# Fitting a nanobody to a bacterial nucleotidyl transferase domain

A protein surface that mixes hydrophobic side chains, charges and exposed backbone poses a chemical problem: a binder must cover the oily parts while compensating any polar group it takes away from water. Here that surface belongs to a bacterial polymerase nucleotidyl transferase domain-containing protein, and the binder is a nanobody.

Target sequence: MGISSIEDIAAYLKNNKRFFYERFGVTRMGIFGSFVREDQTSSSDIDMVVEMEKNRKNIHSFLEMKRLLEKELARKIDMGFEHSLKPIVREKIKGKIFYV

Starting nanobody: QVQLVESGGGLVQPGGSLRLSCAASGFSLSSDDVLQMGWFRQAPGQGLEAVAAIDGDGDNTYYADSVKGRFTISRDNSKNTLYLQMNSLRAEDTAVYYCAALASLDGDSALPRIYWGQGTLVTVSS

Predicted starting complex, target first:
């Protein structure tokens, strides 16, 4: 699949919201970084924050979601848990996240 | 420098036991920046499988269905070491076992990522 814009990413994520909730407990997904700034290249990573139900926020869910997204979107995914971001990171991306 | 070093692998007969250790350096297992520690394994020619995990505060543990009742994850904060006790070993447990940490250790601006050890080989064979 050719991913070249934030709209491509958002469409995939929006169409699969129920799947991510049922499989991984995902309650919210946001995109930030180069795709939101619209200065991405063909090699740009996709920067994401996610919220998961408390008992689903673990290494297994993180790894499997990252693997799935990297396979489906054919790009490296830099993913973080929104509620576990360090304060400086949270402030840096505040207001600059595109929520799906 | 963040480092995870596994040890304790080896050759063991079916039904036997091994205890894997994962010594952490460059960070404390009890740090609030560590969200979870865990063990993964990869059998020859297979993908990576999650085996067991323990939350950063140590209150919750998680196990793959294939190892429940046989394996126990634990940690010793005074030794900064994660453990995997493996009992009732089976041939299908043969794999390279990796220690992993989900943590934000690359500075104040880092997102969480997975830090990996180099792996330790466990062979279960009669």
């Amino acid at each position: 699949m050719g991913i070249s814009s934030i709209e491509d990413i958002a469409a995939y994520l929006k169409n699969n919201k129920r799947f991510f909730y049922e499989r991984f407990g995902v309650t919210r997904m946001g995109i930030f970084g180069s795709f939101v700034r619209e200065d991405q290249t063909s090699s740009s990573d996709i920067d994401m924050v996610v919220e998961m139900e408390k008992n689903r926020k673990n290494i297994h869910s993180f790894l499997e979601m990252k693997r799935l997204l990297e396979k489906e979107l054919a790009r490296k995914i830099d993913m973080g848990f929104e509620h576990s971001l360090k304060p400086i990171v949270r402030e840096k991306i505040k207001g600059k996240i595109f929520y799906v | 420098q963040v480092q995870l070093v596994e040890s304790g692998g080896g050759l063991v007969q079916p039904g036997g036991s091994l205890r894997l250790s994962c010594a952490a350096s460059g960070f404390s297992l009890s740090s609030d920046d560590v969200l979870q520690m865990g063990w993964f394994r990869q059998a020859p020619g297979q993908g990576l499988e999650a085996v067991a995990a323990i939350d950063g505060d140590g209150d919750n543990t998680y196990y793959a269905d294939s190892v429940k009742g046989r394996f126990t994850i634990s940690r010793d904060n005074s030794k900064n070491t994660l453990y995997l006790q493996m009992n009732s070993l089976r041939a299908e447990d043969t794999a390279v076992y990796y220690c992993a940490a989900l943590a934000s250790l690359d500075g104040d601006s880092a997102l969480p990522r997975i830090y990996w050890g180099q792996g330790t080989l466990v062979t279960v064979s009669s």

All structures are computer models, and all effects on binding are predicted from them rather than measured. Numbering is sequential along each chain, not by an antibody scheme. Each variant is compared with its parent, the best design so far.

## D33F

Problem: Can phenylalanine replace the binder's Asp33 in CDR1?

Solution: D33F is predicted to bind worse. Asp33 forms a salt bridge with target Lys86, which a neutral ring cannot make. The variant has no reliable modelled pose, so blaming the lost charge is an inference.

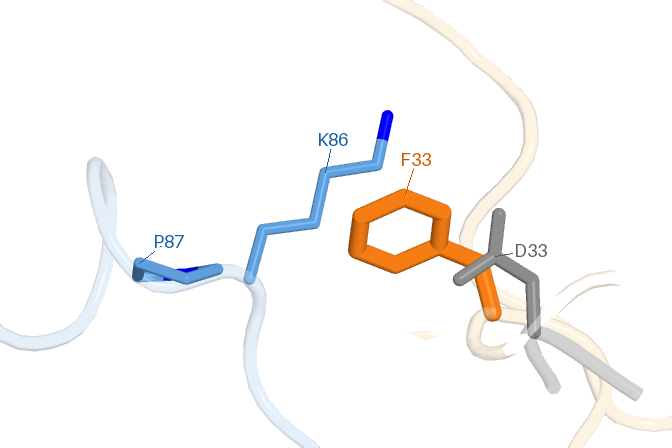
D33F near target Lys86 and Pro87, with the old side chain gray, the new one orange and target residues blue. These views use one predicted model apiece and draw its polar contacts as dashes; a bond that most other predictions lack is treated as absent in the text.

## A100M

Problem: What happens when Ala100 in the binder's CDR3 grows into methionine?

Solution: Predicted affinity decreases with A100M. Alanine only grazes target Ile59, and methionine's placement is uncertain. There may be too little room for a longer side chain.

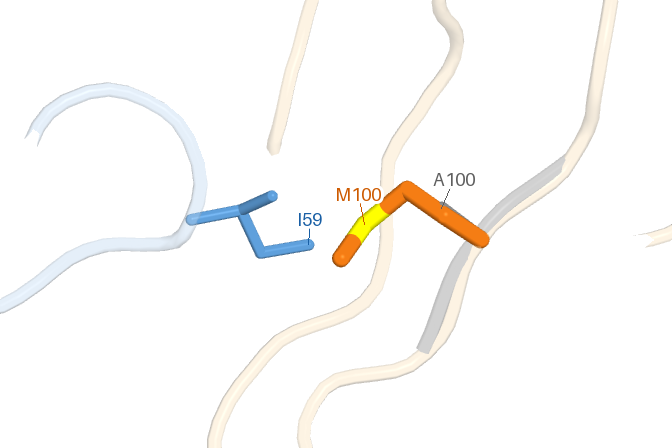
A100M laid onto the parent's pose, beside target Ile59.

## Q36L

Problem: Does leucine suit the binder's CDR1 position 36?

Solution: Q36L is predicted to be damaging. Gln36 rests against target Asn58 and Ile59 and hydrogen-bonds to the Ile59 backbone. The variant cannot be placed confidently, but a nonpolar side chain plausibly fits poorly beside that backbone.

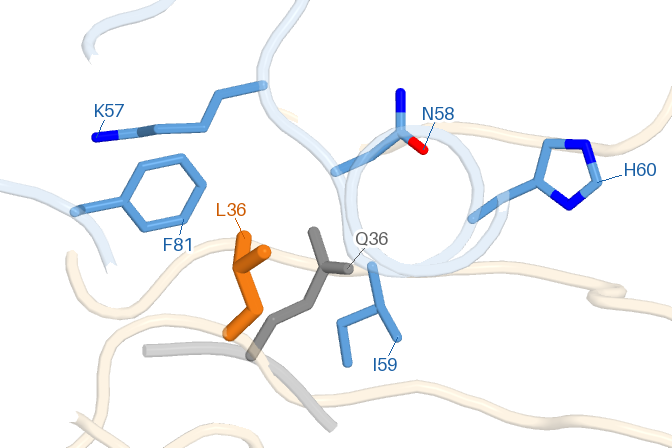
Q36L with target Asn58, Ile59 and their neighbours.

## D108G

Problem: What follows from removing the side chain of binder Asp108 in CDR3?

Solution: D108G brings a predicted loss. Asp108 lies against target Ile88. Glycine may give up that contact and loosen the loop, though no dependable pose confirms this.

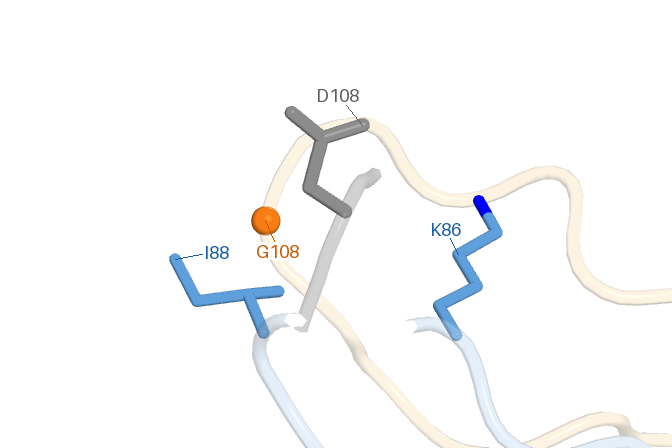
D108G superimposed on the parent's pose, near target Lys86 and Ile88.

## I114Y

Problem: How does tyrosine fare in place of the binder's CDR3 Ile114?

Solution: I114Y is predicted to bind more weakly. Isoleucine meets a hydrophobic helical patch of target Ile59, Phe62 and Leu63. Tyrosine's position is unresolved, and it may be too bulky or too polar at its tip.

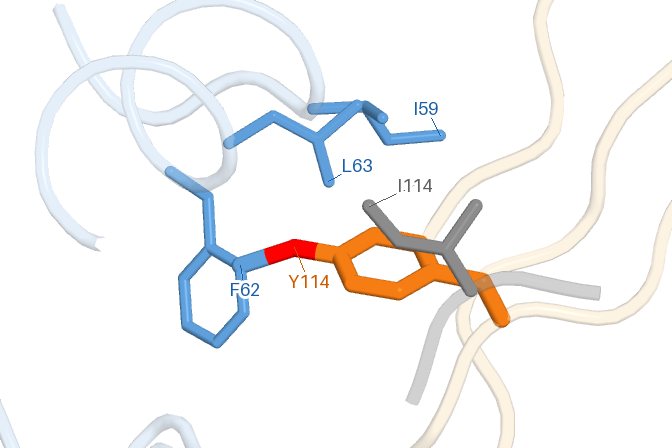
I114Y beside target Ile59, Phe62 and Leu63.

## S104D

Problem: What does a negative charge do at the binder's CDR3 position 104?

Solution: S104D lowers predicted affinity. Ser104 touches target Lys86 and hydrogen-bonds to it through its own backbone. Aspartate could in principle pair with lysine, but no trustworthy pose emerges, and the contacts leave the loss unexplained.

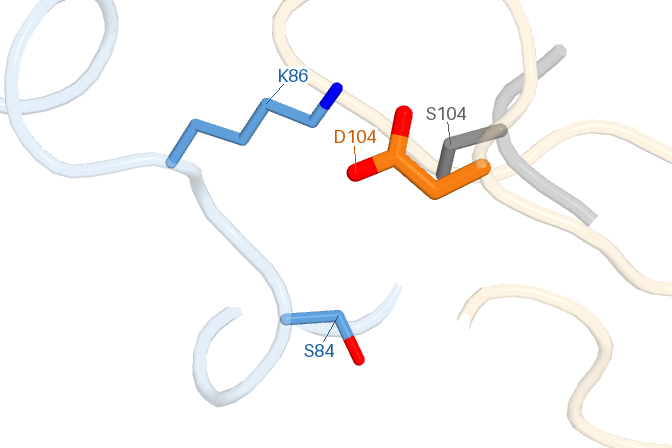
S104D near target Ser84 and Lys86.

## S104Y

Problem: What does tyrosine do at the same position?

Solution: S104Y is predicted to bind better and becomes the parent. Tyr104 still touches target Lys86, but trades the hydrogen bond there for one to the target Ser84 backbone. Binder Gly107 also loses its bond to Lys86. Meanwhile, target His60 gains hydrogen bonds with the backbones of binder Trp39 and Ala52, plus contact with binder Phe40. The benefit may therefore involve resettling across the interface.

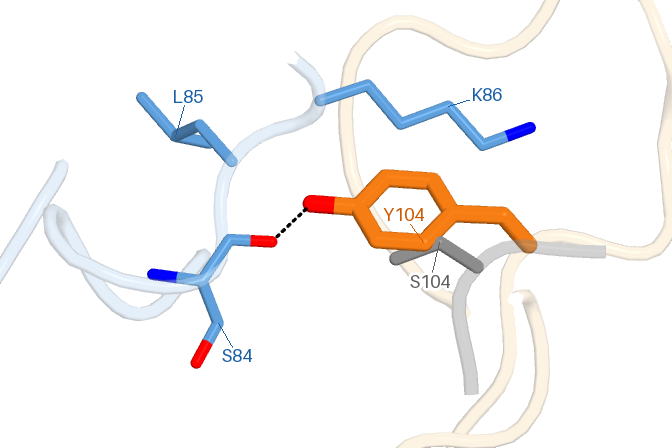
S104Y with target Ser84, Leu85 and Lys86.

## A53P

Problem: Does the binder's CDR2 accept proline in place of Ala53?

Solution: A53P is predicted to bind far worse. Alanine only brushes target Ile59 and His60, and the variant has no convincing pose. Proline restricts the backbone and removes its amide hydrogen, perhaps disturbing the bond between adjacent binder Ala52 and target His60.

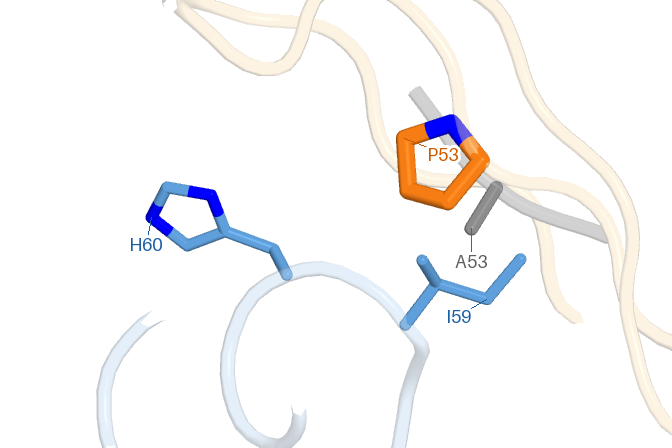
A53P near target Ile59 and His60.

## P112E

Problem: Can glutamate stand in for the binder's CDR3 Pro112?

Solution: P112E causes a large predicted loss. Proline sits against target Gly80, whereas glutamate cannot be located reliably. The compact ring may both shape the loop and fit closely against the target strand.

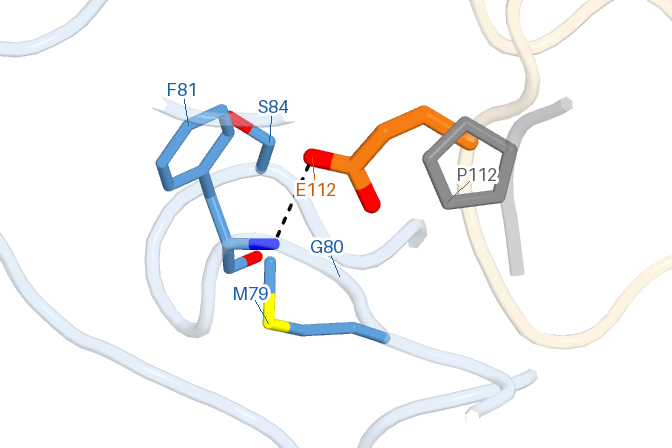
P112E with target Met79, Gly80, Phe81 and Ser84.

## L102G

Problem: How does the binder respond when CDR3 Leu102 becomes glycine?

Solution: Predicted affinity decreases sharply with L102G. Leucine contacts target Ile59, Phe62 and Phe81. The variant's arrangement is uncertain, but glycine would probably leave this hydrophobic cluster uncovered.

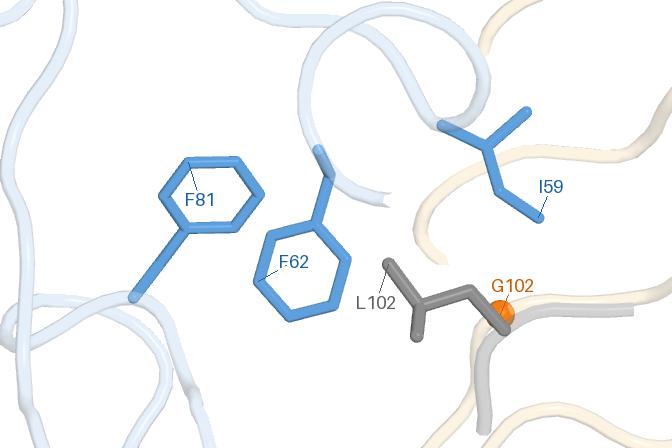
L102G beside target Ile59, Phe62 and Phe81.

## L111F

Problem: Does phenylalanine suit the binder's CDR3 position 111?

Solution: L111F is predicted to be advantageous and is carried forward. Phenylalanine keeps leucine's contacts with target Phe32, Asp78 and Met79 and adds Asp47, suggesting better coverage by the broader ring. Binder Tyr104 now hydrogen-bonds to the target Phe81 backbone and touches Ser84, while binder Leu35 reaches Phe81. In exchange, binder Trp39 loses its bond to target His60, and binder Phe40 leaves His60 and Leu63.

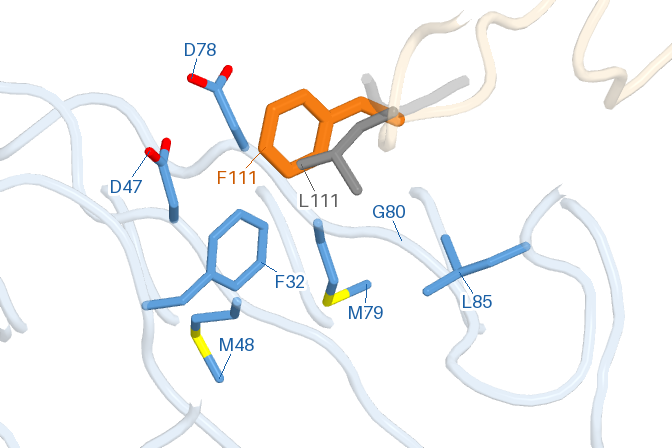
L111F among target residues including Phe32, Asp47, Asp78 and Met79.

## Y104F

Problem: What happens when binder Tyr104 sheds its hydroxyl?

Solution: Y104F is predicted to bind more weakly. Tyrosine bonds to the target Phe81 backbone and lies against Ser84 and Leu85, whereas phenylalanine rests on Lys86. Binder Leu35, Gly107 and Asp108 also lose contacts, although the framework regains some. The hydroxyl probably helps position the ring.

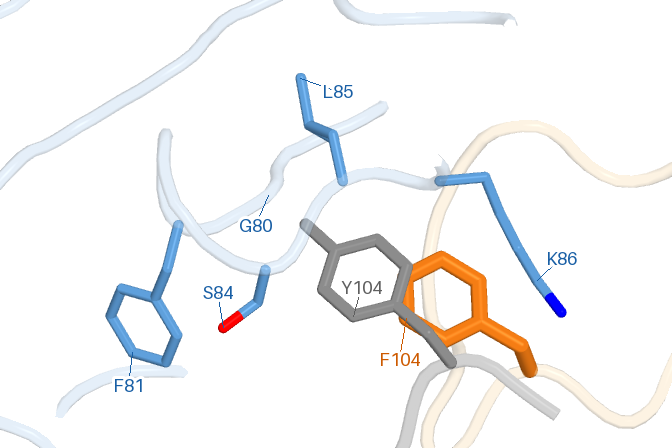
Y104F near target Phe81, Ser84, Leu85 and Lys86.

## Y104G

Problem: What if binder position 104 has no side chain?

Solution: Y104G is predicted to be very damaging. No credible pose is found, but glycine can reproduce neither tyrosine's packing nor its reach to the target Phe81 backbone. A larger loss than with phenylalanine suggests that the ring itself contributes.

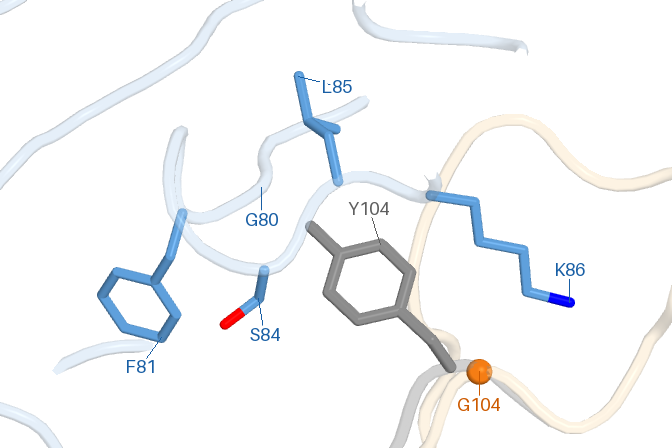
Y104G with target Phe81, Ser84, Leu85 and Lys86.

## Y104L

Problem: Can aliphatic leucine take the place of binder Tyr104?

Solution: Y104L is predicted to bind much worse. Leucine lacks the hydrogen bond and only skims target Ser84. Binder Leu102 and Pro112 lose target Phe81, and binder Asp108 loses Ile88, despite renewed framework contacts. Hydrophobicity alone seems insufficient here.

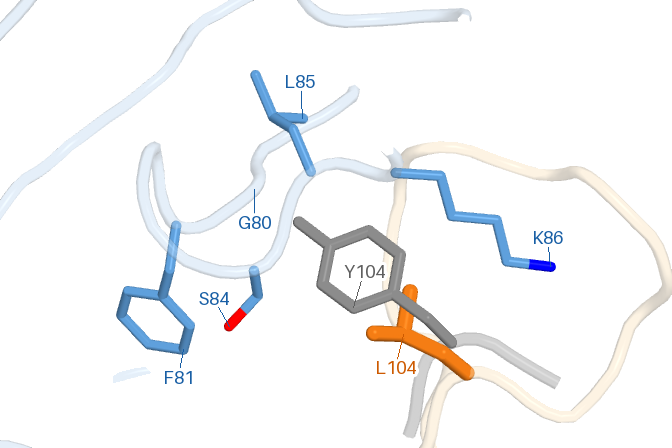
Y104L beside target Phe81, Ser84 and Leu85.

## P112Y

Problem: How does an aromatic ring fare at binder position 112?

Solution: Predicted affinity falls steeply with P112Y. In this parent, proline touches target Phe62 and Phe81, while tyrosine's contacts cannot be established. Since glutamate also fares badly, proline's shape and backbone constraint probably matter.

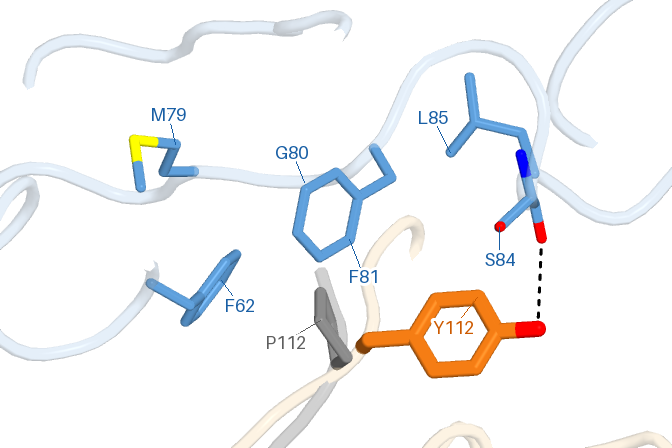
P112Y among target residues including Phe62, Gly80 and Phe81.

## F111V

Problem: What does valine do in place of binder Phe111?

Solution: F111V gives a large predicted loss. Valine keeps target Asp78 and Met79 and picks up Gly80, but misses Phe32 and Asp47. Binder Leu102, Tyr104 and Asp108 each lose a contact, although the framework gains some. With valine, leucine and phenylalanine compared, reach appears important.

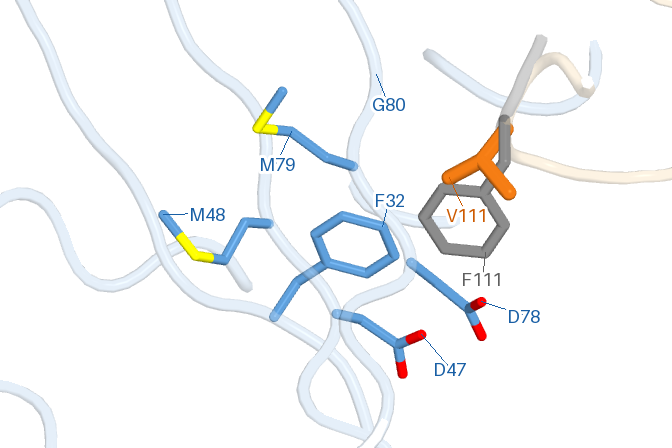
F111V with target Phe32, Asp47, Asp78, Met79 and Gly80.

## Q36D

Problem: Can aspartate replace the binder's Gln36?

Solution: Q36D is predicted to bind more tightly and is kept. Aspartate preserves the contacts with target Asn58 and Ile59, including the bond to the Ile59 backbone. Binder Phe40 regains target His60 and Leu63, and the binder Ala52 backbone bonds to His60, while binder Leu102 and Pro112 lose target Phe81. A shorter polar side chain may let the framework settle closer, but the local contacts alone do not explain the gain.

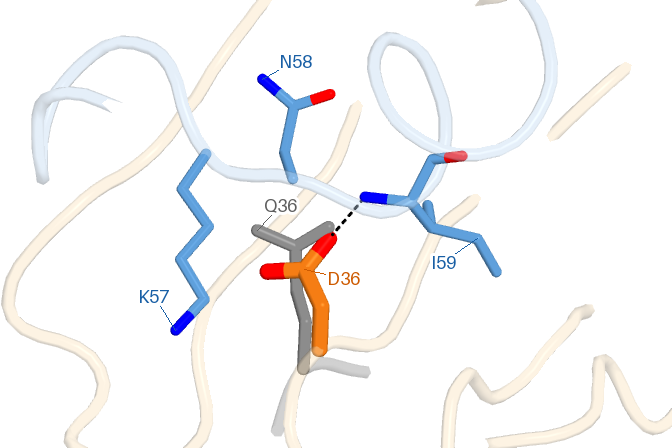
Q36D near target Lys57, Asn58 and Ile59.

## What this target wants from a binder

The best design is Q36D/S104Y/L111F, predicted to bind far better than the starting nanobody and modelled with a confident interface.

Final sequence: QVQLVESGGGLVQPGGSLRLSCAASGFSLSSDDVLDMGWFRQAPGQGLEAVAAIDGDGDNTYYADSVKGRFTISRDNSKNTLYLQMNSLRAEDTAVYYCAALAYLDGDSAFPRIYWGQGTLVTVSS

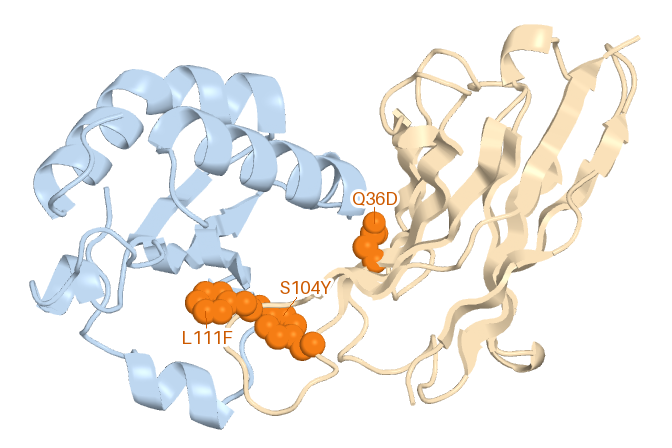
The final complex, with the target pale blue, the binder pale orange and the Q36D/S104Y/L111F side chains as orange spheres.

The predictions favor two aromatic residues in the binder's CDR3: Tyr104, bonding to the target Phe81 backbone, and Phe111, reaching target Phe32 and Asp47. They also favor keeping binder Leu102, Pro112 and Ile114 on the hydrophobic surface around target Phe62. Framework Phe40 and Trp116 cover the same helix, though neither is varied.

Among the binder's polar residues, the predictions favor Asp36 at the target Ile59 backbone, Asp33 paired with target Lys86, and Asp108 against target Ile88.

They argue against hydrophobic replacements at binder positions 33 and 36, smaller side chains at 102, 104, 108 and 111, and replacing Pro112. Proline at 53, methionine at 100 and tyrosine at 114 are also predicted to weaken binding.